# Tuning a minibinder against threonylcarbamoyl-AMP synthase

The target is threonylcarbamoyl-AMP synthase: MINKAVQFIKSGKVVVFPTETVYGIGADATNNEACLKIFQFKNRPAINPLIVHVASIEQAKEIGEFNDLATKIAEKFWSGPLSIVVPLKKNVNIALSVTAGLNTIAIRMPSYPLALELIRQSGKPIAAPSANPSNYISPTNAEHVTKHFKDNEEIFILAPEIYQSEYGLESTIIDTTTATPTLLREGFIMSEVLEKTFGIEILKASETSTIKAPGMLAKHYSPKVPIRLNATNLEDKEIGLNFGNRNLKGRFLLNLSPKGDLIEAAANLYAYLRILDDYAASHDIEYIAVAPVPSVNIGAAINDRLKRAAKL

The starting binder is: MTLDELWAEYQRLTDRIMELYSEVPDAPDSDKRLIFGAIGEIIRVKAERTRVIYQIRAKEEAM

Predicted starting complex, target first:
């Protein structure tokens, strides 16, 4: 499996690969033609830059300018579910489509062993968004990605038989290029952890902020069936997504975490949304009603995804 | 639990959260299991503290 995936990267083709967060669809970040295939296969907007995946901090520093803070963040939390936005190095061979023409770049050193092995054996940084059609629910298992990409000879699907996304949600993204660092995407590593660890203040990006990273578009992570948030009941023609002991009752319900564990809920979010969306496709369902999830700690990340998924 | 016991539990959980926040910088950079384990525990303890404050508010409304 890995040998063919490496061959695809080296030949300017595309690989779908697992991470500790979601599946990525990746190409050689130095090969613009290969990277453009990602935009084509996903129908992804050209203004939406890609995250570059590396196998070491040294490789990251060949691509981006790491100030003292960015270096300390990388040393503490890489490998892991954290992406760092840094200035792009001058005269670096990174495809223009990856940066979307910006002078900044988002970089991550993933922790999932198979993702690291792909990067190391390819000898190339790998630009990859989530492996789903643009705006759709992010993929956390092999069935998700096979459903989307199985019939394309330009795509090799690197899907291990045993895989479980540890975190469920995409990486935290921190912008270190601004005078005060800015959180661009909520994730498992909360901004409060970064603030307390380094004695810094972190700002939150607004909806009008410049798009420097994935997940900043208003609509994202969307099932085909609309979502109704903060539901206390199911209405006619609704199915539901519970959390904890919330008392949604009705036809076809899933529970993100019966015991109210926000880590478990995050890990299940995309998989359960996909199950509900698939059910709705063959039934007369108008909405997926979602019970409230507390916006404390990783619940803020869950609710960020849900709000974007519910955007009409 | 009594209201006094709930406030004592709130303080205990707050003290634990502060300890856990210090574990992240104190952990060696190479010990990712310790670092991410501490982050996961912060998430769980903060959620429990939120549950406790809701119990306090419910008791205060019943008084």
């Amino acid at each position: 499996m890995i040998n063919k995936a490496v061959q695809f990267i080296k030949s300017g083709k595309v690989v779908v690969f697992p991470t500790e967060t979601v599946y990525g669809i990746g190409a050689d970040a130095t090969n613009n033609e290969a990277c453009l295939k990602i935009f084509q296969f996903k129908n992804r907007p050209a203004i939406n830059p890609l995250i570059v995946h590396v196998a070491s901090i040294e490789q990251a520093k060949e691509i981006g300018e790491f100030n003292d803070l960015a270096t300390k963040i990388a040393e503490k939390f890489w490998s892991g579910p954290l992406s760092i936005v840094v200035p792009l190095k001058k005269n670096v061979n990174i495809a223009l489509s990856v940066t979307a023409g910006l002078n900044t770049i988002a970089i991550r050193m993933p922790s999932y062993p198979l993702a690291l092995e792909l990067i190391r054996q390819s000898g190339k940084p790998i630009a990859a968004p989530s492996a789903n059609p643009s705006n759709y629910i992010s993929p956390t298992n092999a069935e998700h990605v096979t459903k989307h990409f199985k019939d394309n000879e330009e795509i090799f699907i690197l899907a291990p038989e045993i895989y479980q996304s540890e975190y469920g949600l995409e990486s935290t993204i921190i912008d270190t290029t601004t005078a005060t660092p800015t959180l661009l995407r909520e994730g498992f590593i909360m901004s409060e952890v970064l603030e307390k660890t380094f004695g810094i203040e972190i700002l939150k990006a607004s909806e009008t902020s410049t798009i420097k990273a994935p997940g900043m578009l208003a609509k994202h992570y969307s099932p085909k069936v609309p979502i109704r948030l903060n539901a206390t009941n199911l209405e006619d023609k609704e199915i539901g997504l519970n959390f904890g002991n919330r008392n949604l009752k009705g036809r076809f319900l899933l529970n993100l975490s019966p015991k109210g564990d926000l880590i478990e809920a995050a890990a299940n979010l995309y998989a359960y949304l996909r199950i509900l969306d698939d059910y709705a496709a063959s039934h007369d369902i108008e909405y997926i009603a979602v019970a409230p999830v507390p916006s404390v700690n990783i619940g803020a990340a869950i609710n960020d995804r849900l709000k974007r998924a519910a955007k009409l | 639990m009594t209201l006094d016991e709930l406030w004592a539990e709130y303080q205990r959980l707050t003290d634990r959260i502060m300890e856990l926040y210090s574990e992240v910088p104190d952990a060696p950079d190479s010990d990712k299991r310790l670092i991410f384990g501490a982050i996961g525990e912060i998430i769980r303890v903060k959620a429990e503290r939120t549950r406790v404050i809701y119990q306090i508010r419910a008791k205060e409304e019943a008084m």

Every structure and effect on binding below comes from a prediction model, so each is a plausible guess rather than a measurement.

## The middle of helix 2 and the connecting loop

The first mutant makes two mutations in the binder's helix 2, I43W and K46L. In the starting design, our initial reference, I43 rests against target residues F188, M190, I263, N297 and I298, and its backbone hydrogen-bonds to N297. K46 only grazes the target's V296 and N297. The mutant ranks far lower and has no reliable placement on the target. Tryptophan may be too bulky here, though K46L could also contribute.

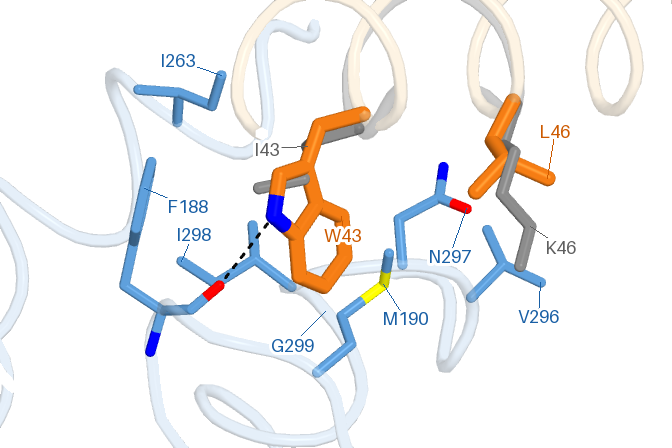
I43W and K46L near target F188, M190 and N297, with old side chains gray, new ones orange and target residues blue. These views use one predicted model apiece and draw its polar contacts as dashes; a bond that most other predictions lack is treated as absent in the text.

I35M with I43Y changes the same position along with I35, which leans on target K76 and F77. The modelled interaction gets much weaker, and the binding arrangement becomes uncertain. Crowding by a large ring is again plausible, but the two mutations cannot be separated.

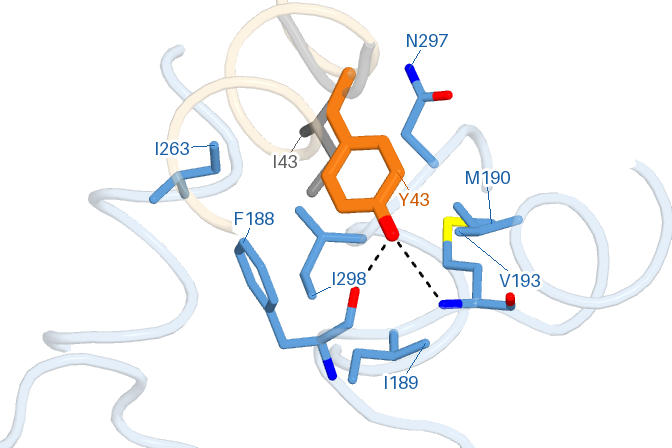
I43Y beside target F188, M190 and I263.

Next come I39V and R44F. I39 touches target F77, F188 and V193, while R44 forms a salt bridge with target D261 and lies against I263. The pair is expected to reduce affinity sharply, and no dependable complex emerges. Valine offers less hydrophobic surface and phenylalanine cannot form the salt bridge, so either could be responsible.

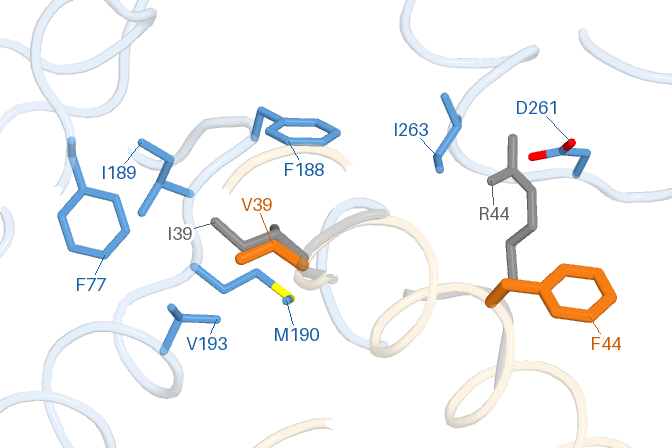
I39V and R44F overlaid on the reference, with target F77, F188, V193 and D261.

A27P alters the binder's loop, where the backbone of A27 hydrogen-bonds to target K76. The modelled interface deteriorates badly, leaving no trustworthy contacts to inspect. Proline restricts backbone angles and may distort the loop.

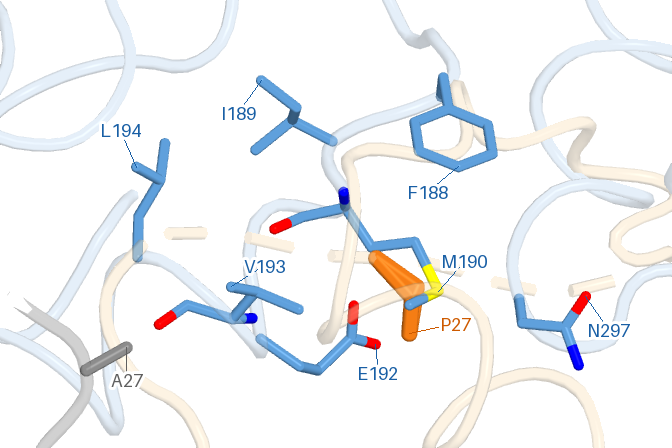
A27P overlaid on the reference, with target F188, M190 and V193.

G40A with I43H pairs a histidine at position 43 with a change to G40, which just brushes target F188 and I263. This mutant ranks far below the reference and finds no convincing fit. Even an added methyl group might obstruct the helix's close approach, although G40A is not tested alone.

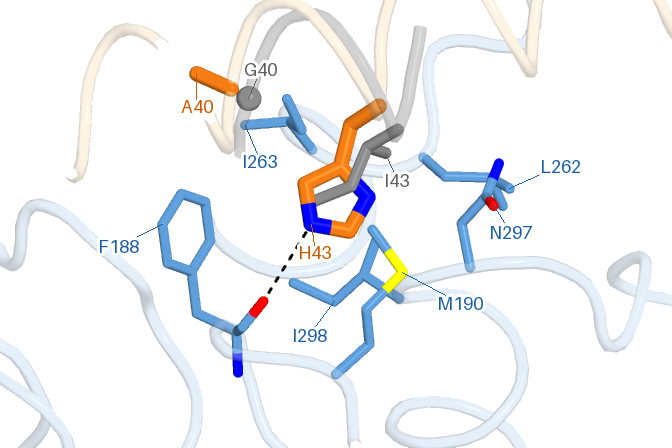
G40A and I43H near target F188, I263 and N297.

D29H comes with I43S. Binder D29 forms a salt bridge with target K76 but also sits against the like-charged E75; I43 has its contacts around F188. The modelled interaction weakens greatly, and the binder's position is unresolved. Losing the salt bridge, the isoleucine's hydrophobic bulk or both could explain this.

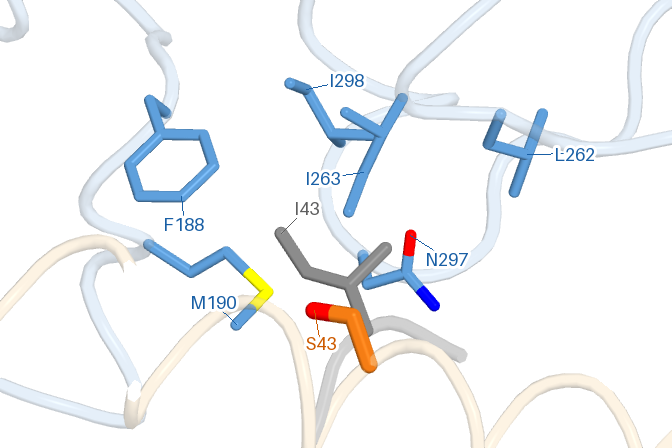
I43S overlaid on the reference, with target F188, M190 and I263.

## Around the target's K76 and F77

K32Y replaces a helix 2 lysine that hydrogen-bonds to the backbone of target E75, K76 and W78. Predicted affinity falls steeply, with no credible bound arrangement. Lysine's ammonium group can serve several carbonyls at once, a job that tyrosine's hydroxyl probably cannot take over.

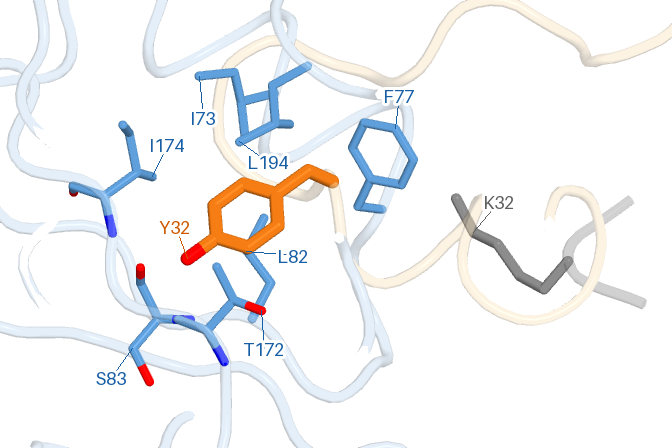
K32Y overlaid on the reference, with target I73, F77 and L82.

P25A sits at the end of helix 1, where P25 touches target T197 and makes a backbone hydrogen bond to K76. The modelled interface improves, and this mutant becomes the reference. Alanine keeps both interactions, so the contacts do not explain the gain. It may simply suit the helix better than proline.

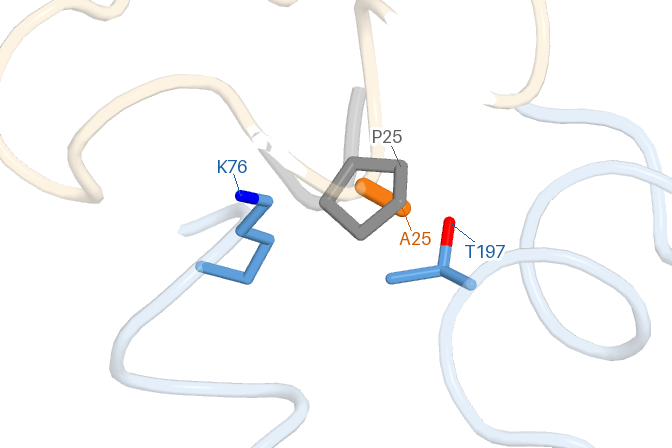
P25A beside target K76 and T197.

F36I removes an aromatic ring nestled against target F77, P81 and I189. The mutant ranks lower. Isoleucine touches target F188 instead, suggesting that a shorter, branched side chain cannot span the patch the ring covers.

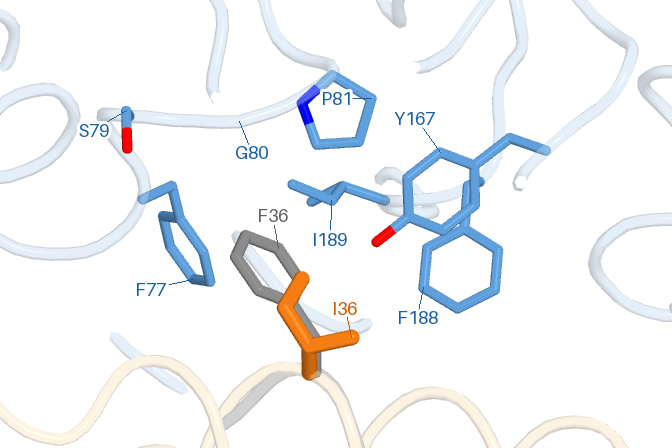
F36I among target F77, P81, F188 and I189.

A27M revisits the loop alanine whose backbone bonds to target K76. The modelled interaction gets weaker. That bond survives and methionine adds no contact, leaving the cause unclear; perhaps the loop prefers a small side chain.

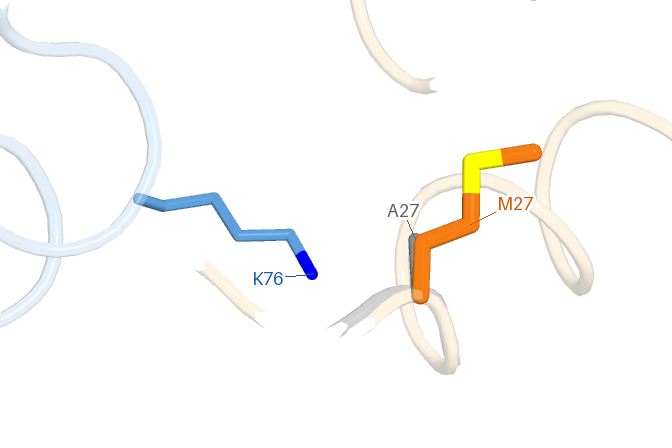
A27M next to target K76.

K32N and K46R change the lysine that grips the target backbone around K76 and another that skims target E192, V296 and N297. Together they are expected to reduce affinity greatly. N32 now hydrogen-bonds to target S79, R46 bonds to and rests on target N297, and binder S30 gains a backbone bond with K76. These additions apparently fail to replace K32's original bonds, though R46 may carry its own cost.

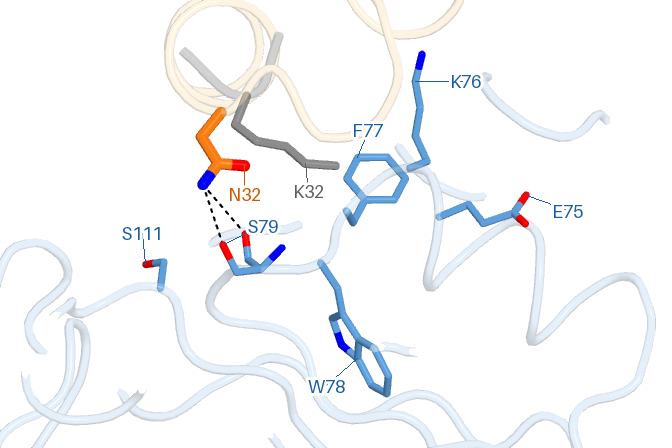
K32N with target E75, K76, W78 and S79.

A27L with F36R alters both the loop alanine beside target K76 and the ring against F77, P81 and I189. The modelled interface deteriorates severely, and the binder cannot be placed with confidence. A charge in that hydrophobic patch is probably costly, and leucine may share methionine's drawback in the loop.

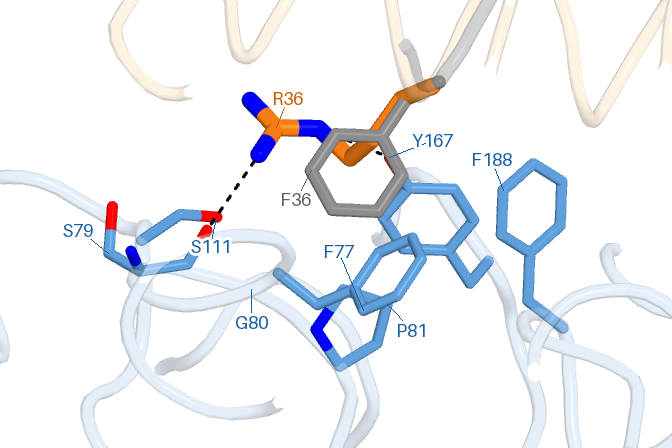
F36R near target F77, P81 and F188.

## Along the two helices

Y21L is combined with I43H. Y21, in helix 1, lies against target E192, V193 and K196, while I43 still sits by F188, M190 and N297. The ranking is essentially unchanged, so the reference stays. L21 keeps tyrosine's partners, H43 hydrogen-bonds to the backbone of target F188 and I298, and binder K46 gains a salt bridge with E192. The backbone bond to N297 is lost, so gains and losses may cancel. Histidine is evidently tolerated in this pairing, which casts suspicion on G40A earlier.

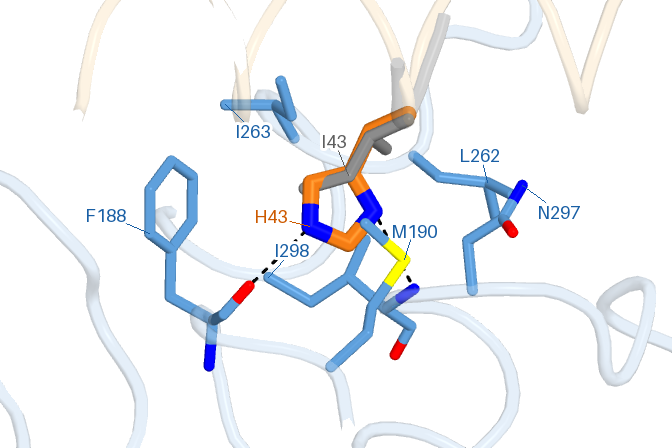
I43H among target F188, M190, N297 and I298.

Y10Q and R57F, one in each helix, replace residues with no consistent target contact. The modelled interaction gets stronger, and both join the reference. Q10 hydrogen-bonds to target Y272, while F57 settles among target F252, L254, L276 and Y279. The binder shifts: its W7 reaches L254, its Q11 and T14 meet E264, and its I43 leaves I263 and N297. Covering another hydrophobic patch is an appealing explanation, but neither mutation can be credited alone.

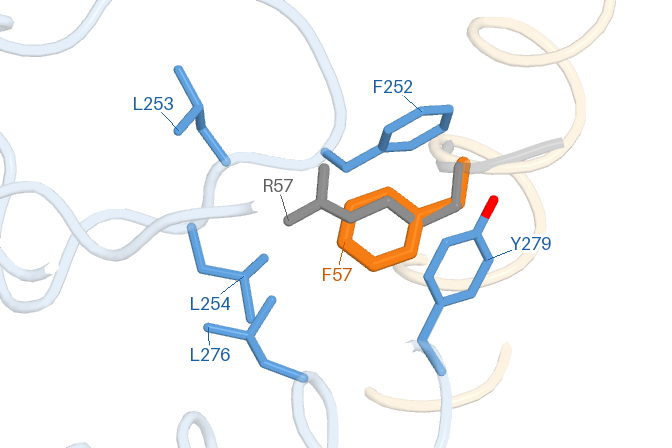
R57F in an overlay of the two binders, with target F252, L254, L276 and Y279.

I39H changes an isoleucine that now touches target F188 and V193. This mutant ranks much lower. H39 makes no lasting contact, and binder F36 loses touch with F188. A polar ring seems poorly suited to this nonpolar spot.

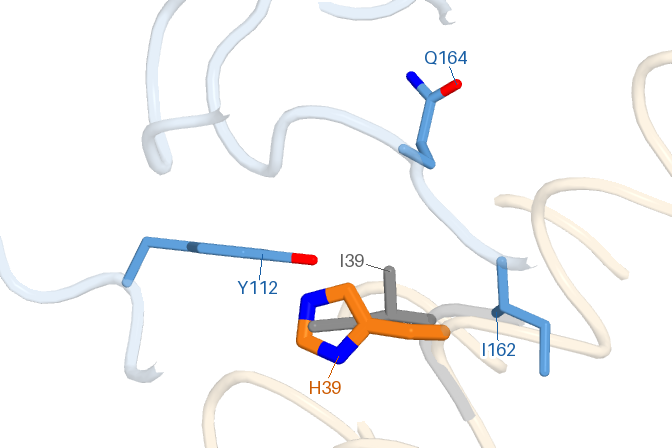
I39H in an overlay of the two binders, with target Y112, I162 and Q164.

Y21L and I43H return on the current reference, where Y21 contacts target E192, V193, K196 and A267, and I43 contacts F188 and M190. The pair is expected to enhance affinity and is kept. L21 retains those partners except A267. H43 keeps both of its neighbours and hydrogen-bonds to the F188 backbone, while binder K46 again bridges to E192. Since the shift has already cost I43 its bond to N297, there may now be less to lose by replacing it, though Y21L's share is unknown.

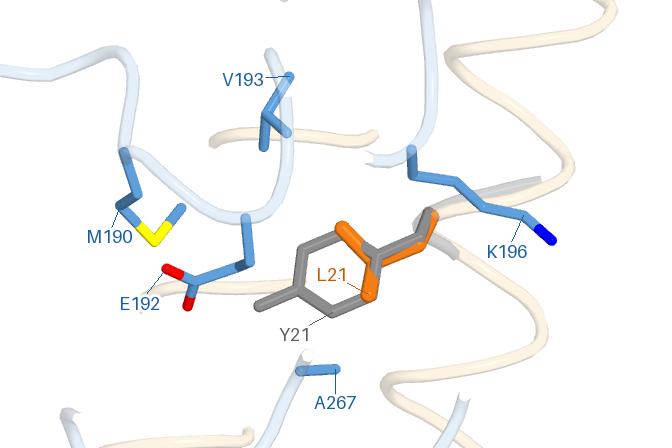
Y21L beside target E192, V193, K196 and A267.

## What the target wants

The best design carries Y10Q, Y21L, P25A, I43H and R57F, and ranks far above the start: MTLDELWAEQQRLTDRIMELLSEVADAPDSDKRLIFGAIGEIHRVKAERTRVIYQIFAKEEAM

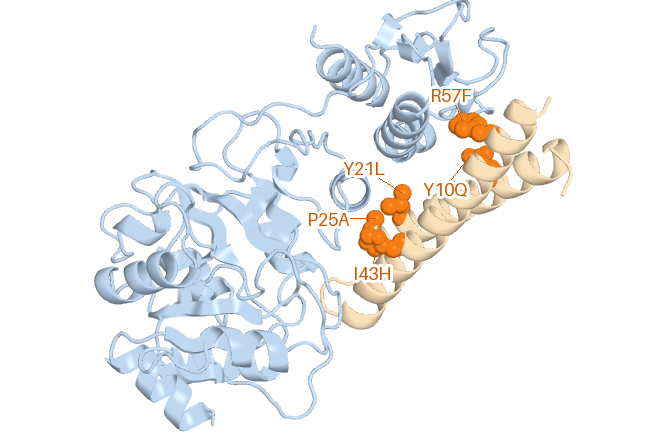
The final complex, with the target pale blue, the binder pale orange and side chains that differ from the start as orange spheres.

Around target K76, the predictions favor a binder with lysine at 32 to bond with the target backbone, and alanines at 25 and 27. Against the hydrophobic surface of target F77, F188 and V193, they favor an aromatic ring at 36 and isoleucine at 39.

They also favor two pairs whose members are only tested together. Glutamine at 10 with phenylalanine at 57 supplies a hydrogen bond to target Y272 and a ring for the patch around F252. With those present, leucine at 21 with histidine at 43 keeps packing near target V193 and M190 and adds a bond to the F188 backbone, while binder K46 pairs with E192.

The predictions disfavor proline or long side chains at 27, replacing K32, removing the ring at 36 and placing a polar ring at 39. More tentatively, because the evidence comes from double mutants, they favor keeping G40 and avoiding tryptophan, tyrosine or serine at 43.